Mutants of an antibody Fv against Protein enhancer of rudimentary-like

The target is Protein enhancer of rudimentary-like, from Diptera.

Target sequence: MSHTILLVQPGACPQSRTFCDYESLNECMEGVCKSYEDHLKKLYPNKRTIKYEIGQLFDFIDTMRDICCLVYQKTTRTYAPFNKKWIKDKLYVMLRSAS

Starting Fv, numbered sequentially along each chain: VH: EVQLVESGGGLVQPGGSLRLSCAASGFTLSNYSINWVRQAPGKGLEWVGEIKNEAEGGTTHYAESVKGRFTISRDDSKNSLYLQMNSLKTEDTAVYYCARINLNLVIGDIDVVVDSPWGQGTTVTVSS VL: DIVMTQTPLSLSVTPGQPASISCKSSQSLVNSKGRTYLNWVLQKPGQSPQRLIYEASNRDSGVPDRFSGSGSGTDFTLKISRVEAEDVGVYYCMQNYNLVTFGQGTKLEIK

Folding the sequences together gives this model.
């Protein structure tokens, strides 16, 4: 379990930068899905269950100007940075194994 | 609105080459698996090949009838994919479509409509 | 390759009457998690194909509820409870379990 910090810049303005931290990489990846699912709930408030394609989640991630995460490395006691492509790869593996 | 638009069809002699283009709008091509499907005059739909999404390594697969002659590639900077067709035969005469066919569904708390766009097609005629 | 066999290949229906199209695959289209990789696609005259049904029984957006899909494993059915003039075209079953294969198509006409 590795403490993970998600860094997001949703739009062009640097003041829009924000972060969230999670107790693990898996929780961070679930948090990204939750953000998209909350977005869908706002778009479709009368729906009772969600079905979406993984590509749609990735398109949502691509609407952000920037996204990356820092994952704690227990062996070095440092955070390693990972980019949007890495995040998509991890989400893909997680979501494919769960479905 | 999600959309796929094919272009590059035309008349070519047997043994010739042609390159088809498929431009996407409203979504990022590399996030999805994309397929080429063709339809010969008066015939049904025939799958030609696919390119997998980038998270699956962007690998390609082909129908046996075109393997070794056709190549699918993607240019992310133009949000476009291509079908390079070499050593064309008269039986390759068809309307060629690009389409999103595969679904990698995630099930959660709310139903959402998933798109499956097909292009309008581009006609390839291979004749002497 | 997975072979998809449709019956009938042609269907002529009086408006308001039901229609049924059968599709059989040469092997199961169900994965280890129970998901079914069978789709129904309609090509109306002069138009590109469009998906009607995914995962055997789920209607796409804008598809009228008179269309229903059923079946599992290797045997699948598309039903139209009351055929309308706008339903004319060629219906294909399509598997995307291993690569992609289409059935031969069923041409639906109004008589």
């Amino acid at each position: 379990m590795s403490h993970t910090i998600l860094l997001v810049q949703p739009g062009a303005c640097p003041q829009s930068r924000t972060f969230c931290d999670y107790e693990s990489l898996n929780e961070c990846m679930e948090g990204v899905c939750k953000s998209y699912e909350d977005h869908l709930k706002k778009l479709y408030p009368n729906k009772r269950t969600i079905k979406y394609e993984i590509g749609q989640l990735f398109d949502f991630i691509d609407t952000m100007r920037d996204i990356c995460c820092l994952v704690y490395q227990k062996t070095t006691r440092t955070y390693a940075p990972f980019n949007k492509k890495w995040i998509k790869d991890k989400l893909y593996v997680m979501l494919r194994s769960a479905s | 609105e999600v959309q796929l638009v094919e272009s590059g069809g035309g008349l070519v002699q047997p043994g010739g080459s042609l390159r088809l283009s498929c431009a996407a709008s409203g979504f990022t091509l590399s996030n999805y698996s994309i397929n080429w499907v063709r339809q010969a005059p008066g015939k049904g739909l025939e799958w030609v090949g696919e390119i997998k999404n980038e998270a699956e390594g962007g690998t390609t697969h082909y129908a046996e009838s075109v393997k070794g002659r056709f190549t699918i590639s993607r240019d992310d900077s133009k949000n476009s994919l291509y079908l390079q067709m070499n050593s064309l035969k008269t039986e390759d005469t068809a309307v060629y479509y690009c389409a999103r066919i595969n679904l990698n569904l995630v099930i959660g708390d709310i139903d959402v409509v998933v798109d499956s766009p097909w292009g309008q097609g581009t006609t390839v005629t291979v004749s002497s | 390759d997975i072979v998809m066999t449709q019956t009938p290949l042609s269907l002529s229906v009086t408006p308001g009457q039901p229609a049924s199209i059968s599709c059989k695959s040469s092997q199961s289209l169900v994965n280890s998690k129970g998901r079914t990789y069978l789709n129904w696609v309609l090509q109306k005259p002069g138009q590109s194909p469009q998906r009607l049904i995914y995962e055997a029984s789920n209607r796409d957006s804008g598809v009228p509820d008179r269309f229903s899909g059923s079946g599992s494993g290797t045997d699948f059915t598309l039903k139209i409870s009351r055929v309308e003039a706008e339903d004319v075209g060629v219906y294909y079953c399509m598997q995307n379990y291993n690569l992609v294969t289409f059935g031969q198509g069923t041409k639906l006409e109004i008589k």

All structures and binding outcomes here are computational estimates, and none has been measured.

The first mutant is H:Asp109Glu, in CDR-H3 (H: and L: mark the binder's heavy and light chains, and target residues have no prefix). It is predicted to be neutral. The aspartate makes backbone hydrogen bonds with Thr49 and Ile50. The longer glutamate gives up the Ile50 bond but forms a salt bridge with Lys41, apparently an even trade. The starting Fv remains the template, the best design so far.

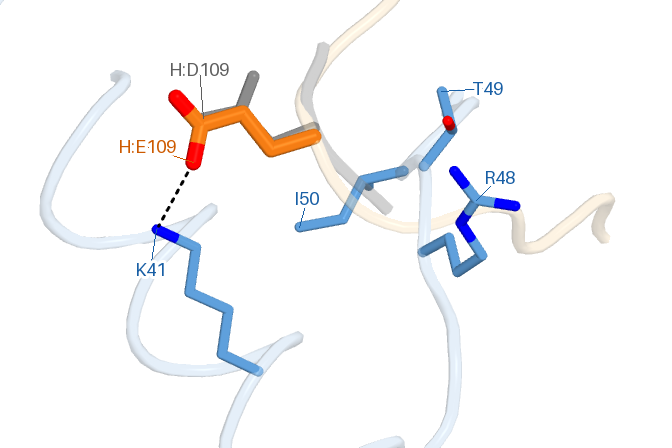
H:Asp109Glu beside Lys41, Thr49 and Ile50, with the old side chain gray, the new one orange and target residues blue. Each close-up shows one of several predicted models, with close polar atoms joined by dashes; the text counts only contacts that most of the models share.

With H:Thr28Lys + H:Tyr32Glu + H:Leu105Val, predicted binding is far weaker. No reliable complex emerges, so only the old contacts offer clues. H:Tyr32, in CDR-H1, lies against Glu53, Gly55 and Asp59, and hydrogen bonds to Asp59 and the backbone of Gly55 and Gln56. Glutamate would remove that ring and put a negative charge between acids. This is a plausible cause, though the other mutations may contribute.

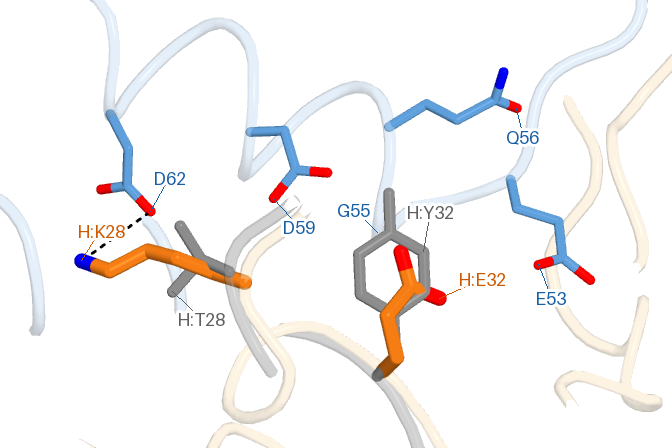
H:Tyr32Glu and H:Thr28Lys with Glu53, Gly55, Gln56, Asp59 and Asp62.

H:Tyr32Ala + H:Asn104Ile is predicted to be strongly deleterious, again without a trustworthy pose. Alanine cannot supply the tyrosine's packing or side-chain hydrogen bonds. In CDR-H3, H:Asn104 pairs its backbone with Ile54 and hydrogen bonds to Arg96, and isoleucine has no polar group for the latter. Either loss could matter.

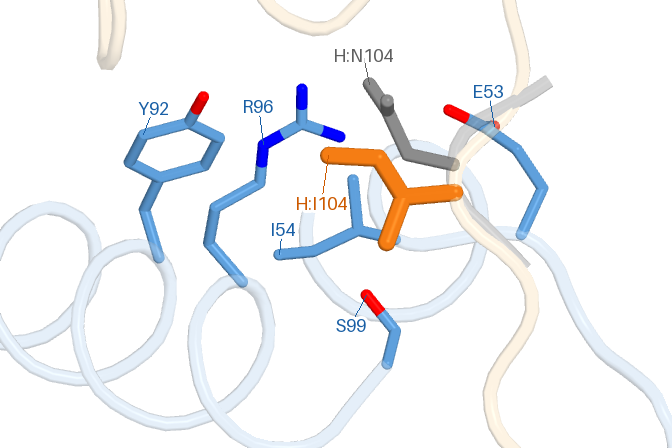
H:Asn104Ile with Glu53, Ile54, Tyr92, Arg96 and Ser99.

H:Thr28His, in CDR-H1, is predicted to be beneficial. Histidine keeps the backbone hydrogen bond to Asp59 and adds packing against Asp59 and Asp62. A larger polar ring seems to suit this acidic helix face, even though H:Asp109 and H:Ile110 lose their backbone pairing with Thr49. This mutant becomes the template.

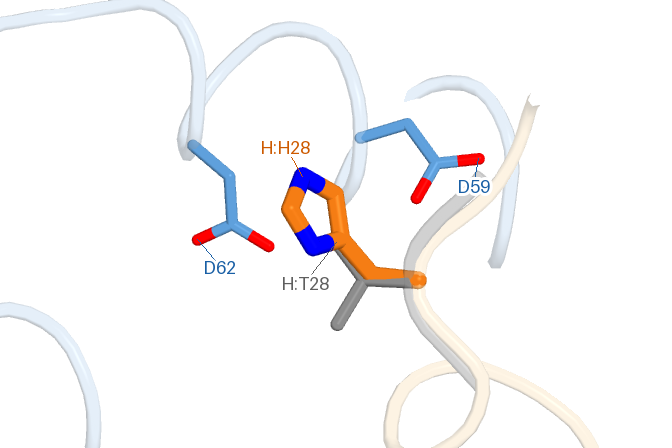
H:Thr28His beside Asp59 and Asp62.

For H:Ile107Glu + H:Asp115Glu, both in CDR-H3, predicted binding is stronger. Both positions stay peripheral: H:Glu107 grazes Ile50 and now Lys51, while H:Glu115 grazes Glu53 and now Gln56. Elsewhere, H:His28 gains a hydrogen bond to Asp62 and H:Leu103 settles against Glu53. An acid near Lys51 may help, but the direct contacts explain little, and neither mutation can be credited alone. Both are carried forward.

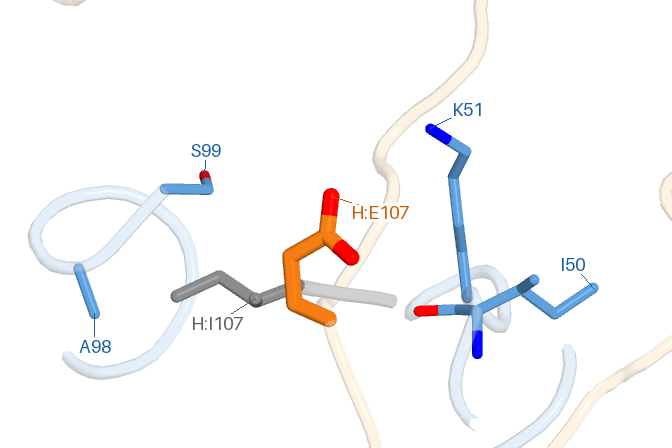
H:Ile107Glu with Ile50, Lys51, Ala98 and Ser99.

H:Ala55Pro + H:Leu105Ala leaves predicted binding about the same. In CDR-H2, proline keeps the contact with Tyr92 and also reaches Phe58. In CDR-H3, alanine rests against Lys51 as leucine does, so the larger side chain seems dispensable. The bond from H:His28 to Asp62 is lost, perhaps offsetting the added packing. The template is unchanged.

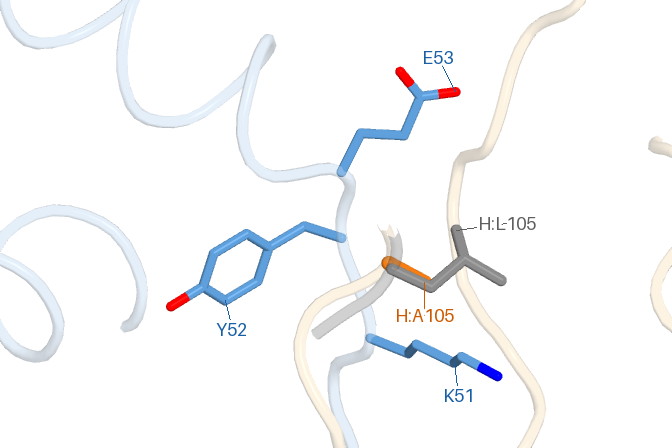
H:Leu105Ala beside Lys51, Tyr52 and Glu53.

H:Asp109Pro is predicted to be deleterious. In the current template, the aspartate forms a salt bridge with Lys41 and its backbone hydrogen bonds to Thr49. Proline, which has neither a charge nor a backbone NH, merely leans on Lys41, and H:Leu103 loses its packing against Glu53. Since glutamate is tolerated here, the lost charge is a likely factor.

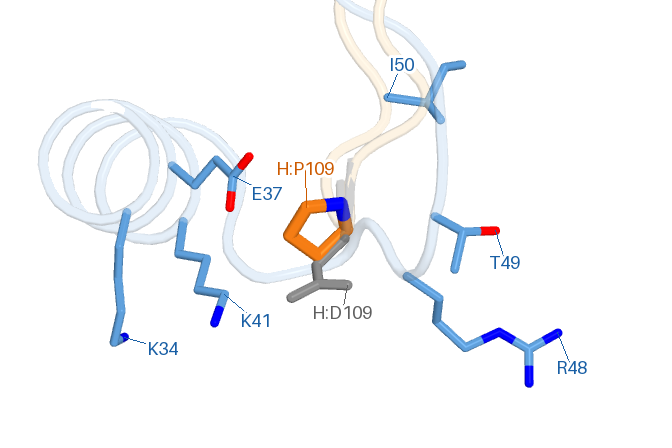
H:Asp109Pro with Glu37, Lys41, Arg48, Thr49 and Ile50.

Shortening a side chain with H:Glu107Asp is predicted to be neutral. Either acid only brushes Ile50 and Lys51, so reach appears unimportant at this edge of the interface. The template keeps glutamate.

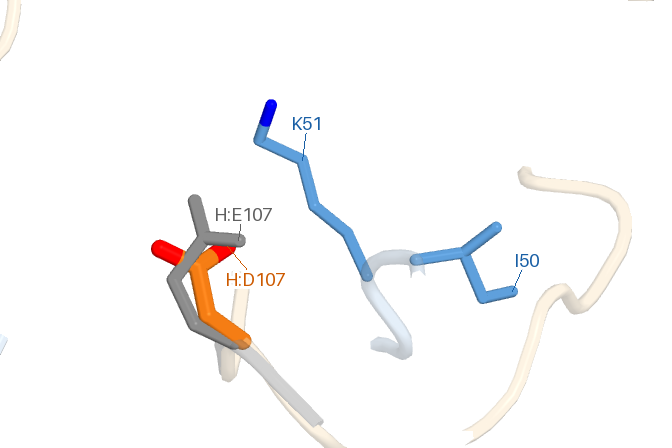
H:Glu107Asp beside Ile50 and Lys51.

The mutant H:Asp109Ile + H:Asp111Val gives weaker predicted binding. H:Ile109 loses the Lys41 salt bridge and the Thr49 hydrogen bond, and only skims the loop from Arg48 to Ile50. H:Val111 keeps the contact with Lys47 and adds Ile50, and H:Asn104 gains a bond to Arg96, but these do not compensate. The result fits a preference for acid beside this basic patch, although the two mutations are not separated.

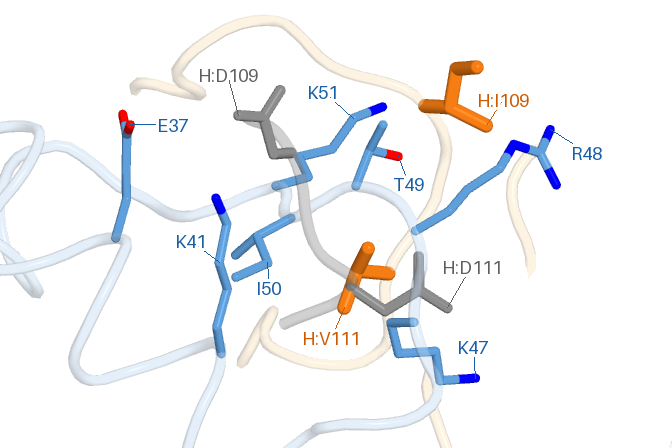
H:Asp111Val and H:Asp109Ile with Lys41, Lys47, Arg48, Thr49 and Ile50.

H:Phe27Asp + H:Tyr32Phe + H:Leu105Phe is predicted to be deleterious. H:Phe32 still covers the tyrosine's site but, lacking the hydroxyl, makes none of its hydrogen bonds. H:Asp27 brings a like charge close to Asp59, while H:Phe105 simply keeps the Lys51 contact. Despite some new contacts elsewhere, H:His28 loses hydrogen bonds to Asp59 and Asp62, and H:Arg100 loses its salt bridge with Glu53. Repulsion and lost polar bonds could both contribute.

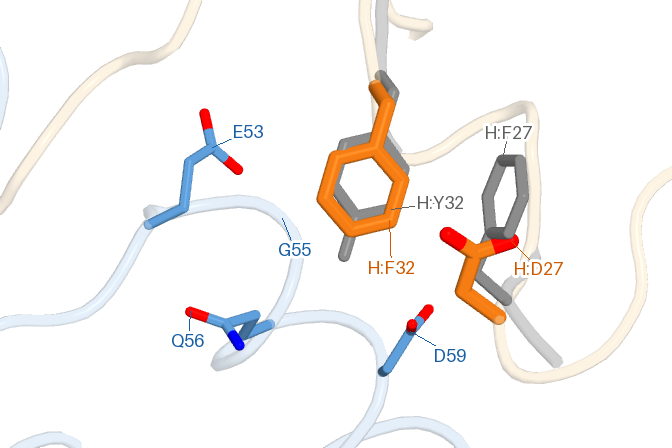
H:Tyr32Phe and H:Phe27Asp with Glu53, Gly55, Gln56 and Asp59.

With H:Ala55Pro + H:Leu105Ala + H:Val106Pro, predicted binding is stronger. H:Pro106 retains valine's packing against Tyr52 and Leu95 but gives up the backbone hydrogen bond with Tyr52. H:Pro55 again reaches Phe58, H:Asn53 now meets Tyr92, and H:Ala105 makes only glancing contact. Because the first two mutations together are neutral on the same template, H:Val106Pro appears to make the difference, at least in their company. Its ring may hold CDR-H3 in a shape that fits the target. All three enter the template.

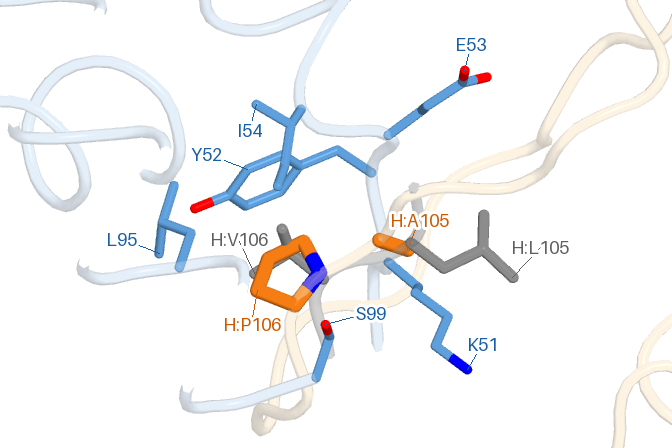
H:Val106Pro and H:Leu105Ala with Lys51, Tyr52, Glu53, Ile54 and Leu95.

H:Asn104Phe is predicted to be deleterious. Backbone pairing with Ile54 survives, and the ring adds packing against Ile54, Leu95, Arg96 and Ser99. However, the hydrogen bond that asparagine makes to Tyr92 in this template disappears, as does the packing of H:Asn53 against Tyr92 and of H:Val112 against Lys51. The site seems to favor a small polar side chain over extra hydrophobic contact.

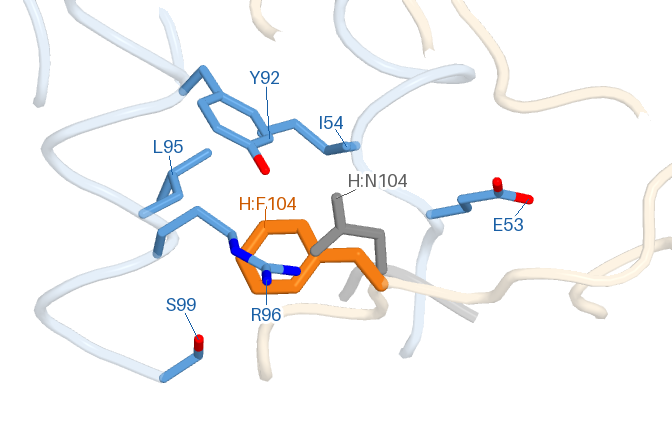
H:Asn104Phe with Ile54, Tyr92, Leu95, Arg96 and Ser99.

H:Tyr32His + L:Arg35Lys makes predicted binding much weaker. Histidine keeps the hydrogen bonds to Gly55 and Asp59 but misses the Gln56 backbone and no longer lies against Glu53, perhaps because it is shorter. Nearby, H:His28 loses a bond to Asp59. In CDR-L1, the arginine rests on Ser99, whereas lysine finds no lasting partner. Both chains lose contacts, so the cost cannot be assigned to one.

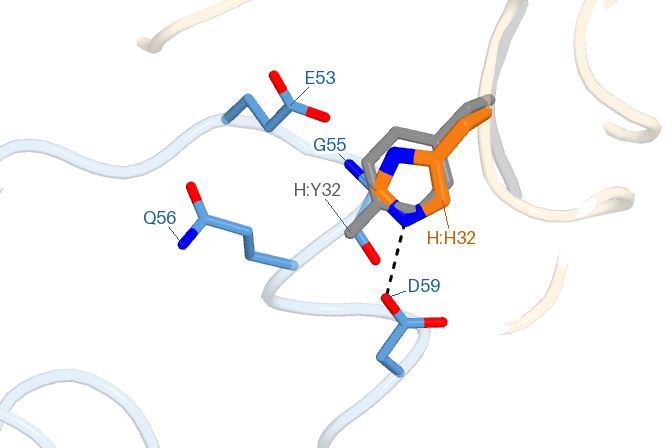
H:Tyr32His beside Glu53, Gly55, Gln56 and Asp59.

The combination H:Phe27Asn + H:Val114Asn + L:Arg35His is predicted to be strongly deleterious. L:His35 loses the packing against Ser99 and only grazes Ser97, and H:Asn53 slips off Tyr92. The two mutated heavy-chain positions hardly meet the target before or after, so the contacts do not fully explain so large a drop. Their hydrophobic side chains may support the binder's own loops.

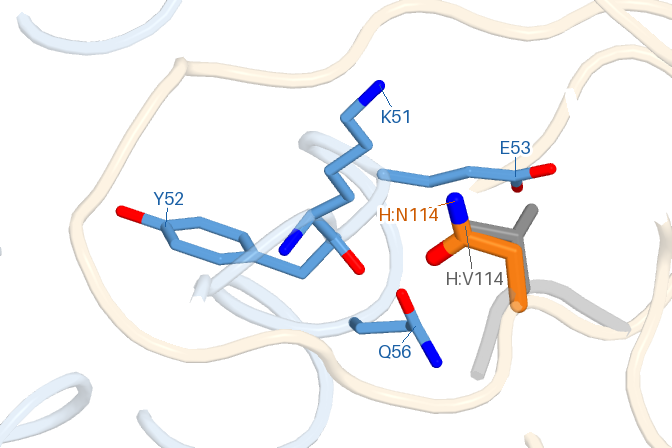
H:Val114Asn with Lys51, Tyr52, Glu53 and Gln56.

For H:Leu103Asn + H:Ile110Glu, both in CDR-H3, predicted binding is weaker. H:Asn103 keeps little of leucine's contact with Glu53. H:Ile110 lies against Ile50 and pairs its backbone with Ile50 and Lys51, and glutamate loses all of this. H:Val112 also stops packing against Lys51, though H:Val113 gains contact with Tyr44. Together, the polar replacements probably loosen the loop's strand-like pairing with the target.

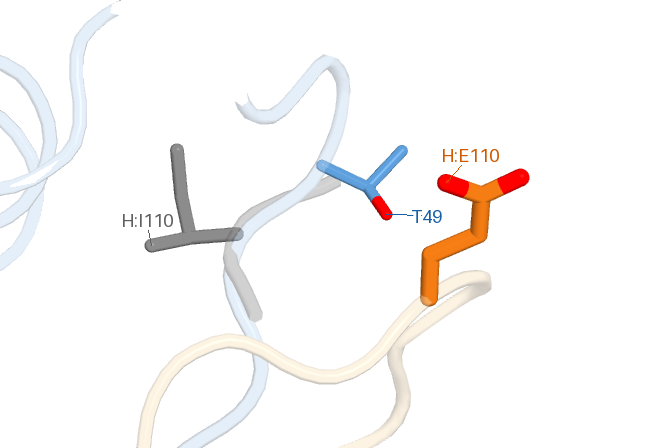
H:Ile110Glu near Thr49, with the old binder laid onto the new pose.

The best design carries H:Thr28His + H:Ala55Pro + H:Leu105Ala + H:Val106Pro + H:Ile107Glu + H:Asp115Glu. Its predicted binding is far stronger than that of the starting Fv, and its interface is modelled with confidence.

Final Fv: VH: EVQLVESGGGLVQPGGSLRLSCAASGFHLSNYSINWVRQAPGKGLEWVGEIKNEPEGGTTHYAESVKGRFTISRDDSKNSLYLQMNSLKTEDTAVYYCARINLNAPEGDIDVVVESPWGQGTTVTVSS VL: DIVMTQTPLSLSVTPGQPASISCKSSQSLVNSKGRTYLNWVLQKPGQSPQRLIYEASNRDSGVPDRFSGSGSGTDFTLKISRVEAEDVGVYYCMQNYNLVTFGQGTKLEIK

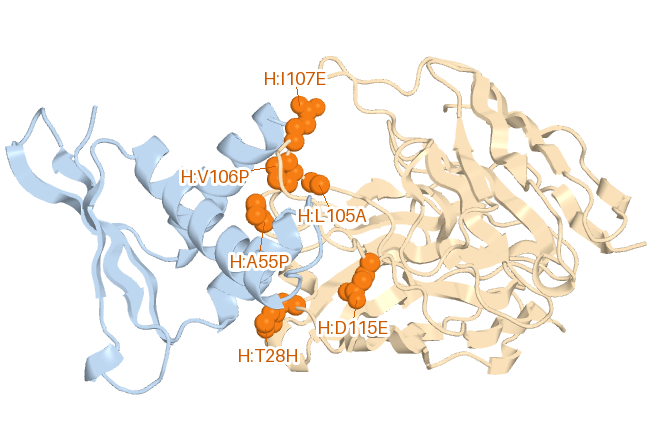
The final complex, with the target pale blue, the binder pale orange and side chains that differ from the start as orange spheres.

The predictions favor a binder that meets the acidic helix around Asp59 and Asp62 with hydrogen-bonding side chains: H:His28, H:Asn31 and H:Tyr32, which supplies both a ring and a hydroxyl. Every mutant replacing that tyrosine has weaker predicted binding, though each carries other mutations too. Added negative charge on this face is best avoided.

Along Ile50 to Ile54, the predictions favor a CDR-H3 that pairs backbone with backbone through a small polar H:Asn104 and hydrophobic H:Ile110 and H:Val112. H:Pro106 sits against Tyr52 and Leu95, while H:Arg100 and H:Leu103 engage Glu53. An acid is preferred at H:109, although its Lys41 salt bridge is absent from the final model, and either acid serves at H:107. Bulky hydrophobic residues at H:104 and polar ones at H:103 and H:110 together are disfavored.

At the target's C-terminal end, the favored design surrounds Tyr92 with H:Asn53, H:Pro55 and H:Glu56, the last also pairing with Arg96, and lays the long basic side chains of L:Lys33 and L:Arg35 against Ser99. Both mutants that replace L:Arg35, each alongside other mutations, are predicted to bind much more weakly, so arginine is the safer choice there.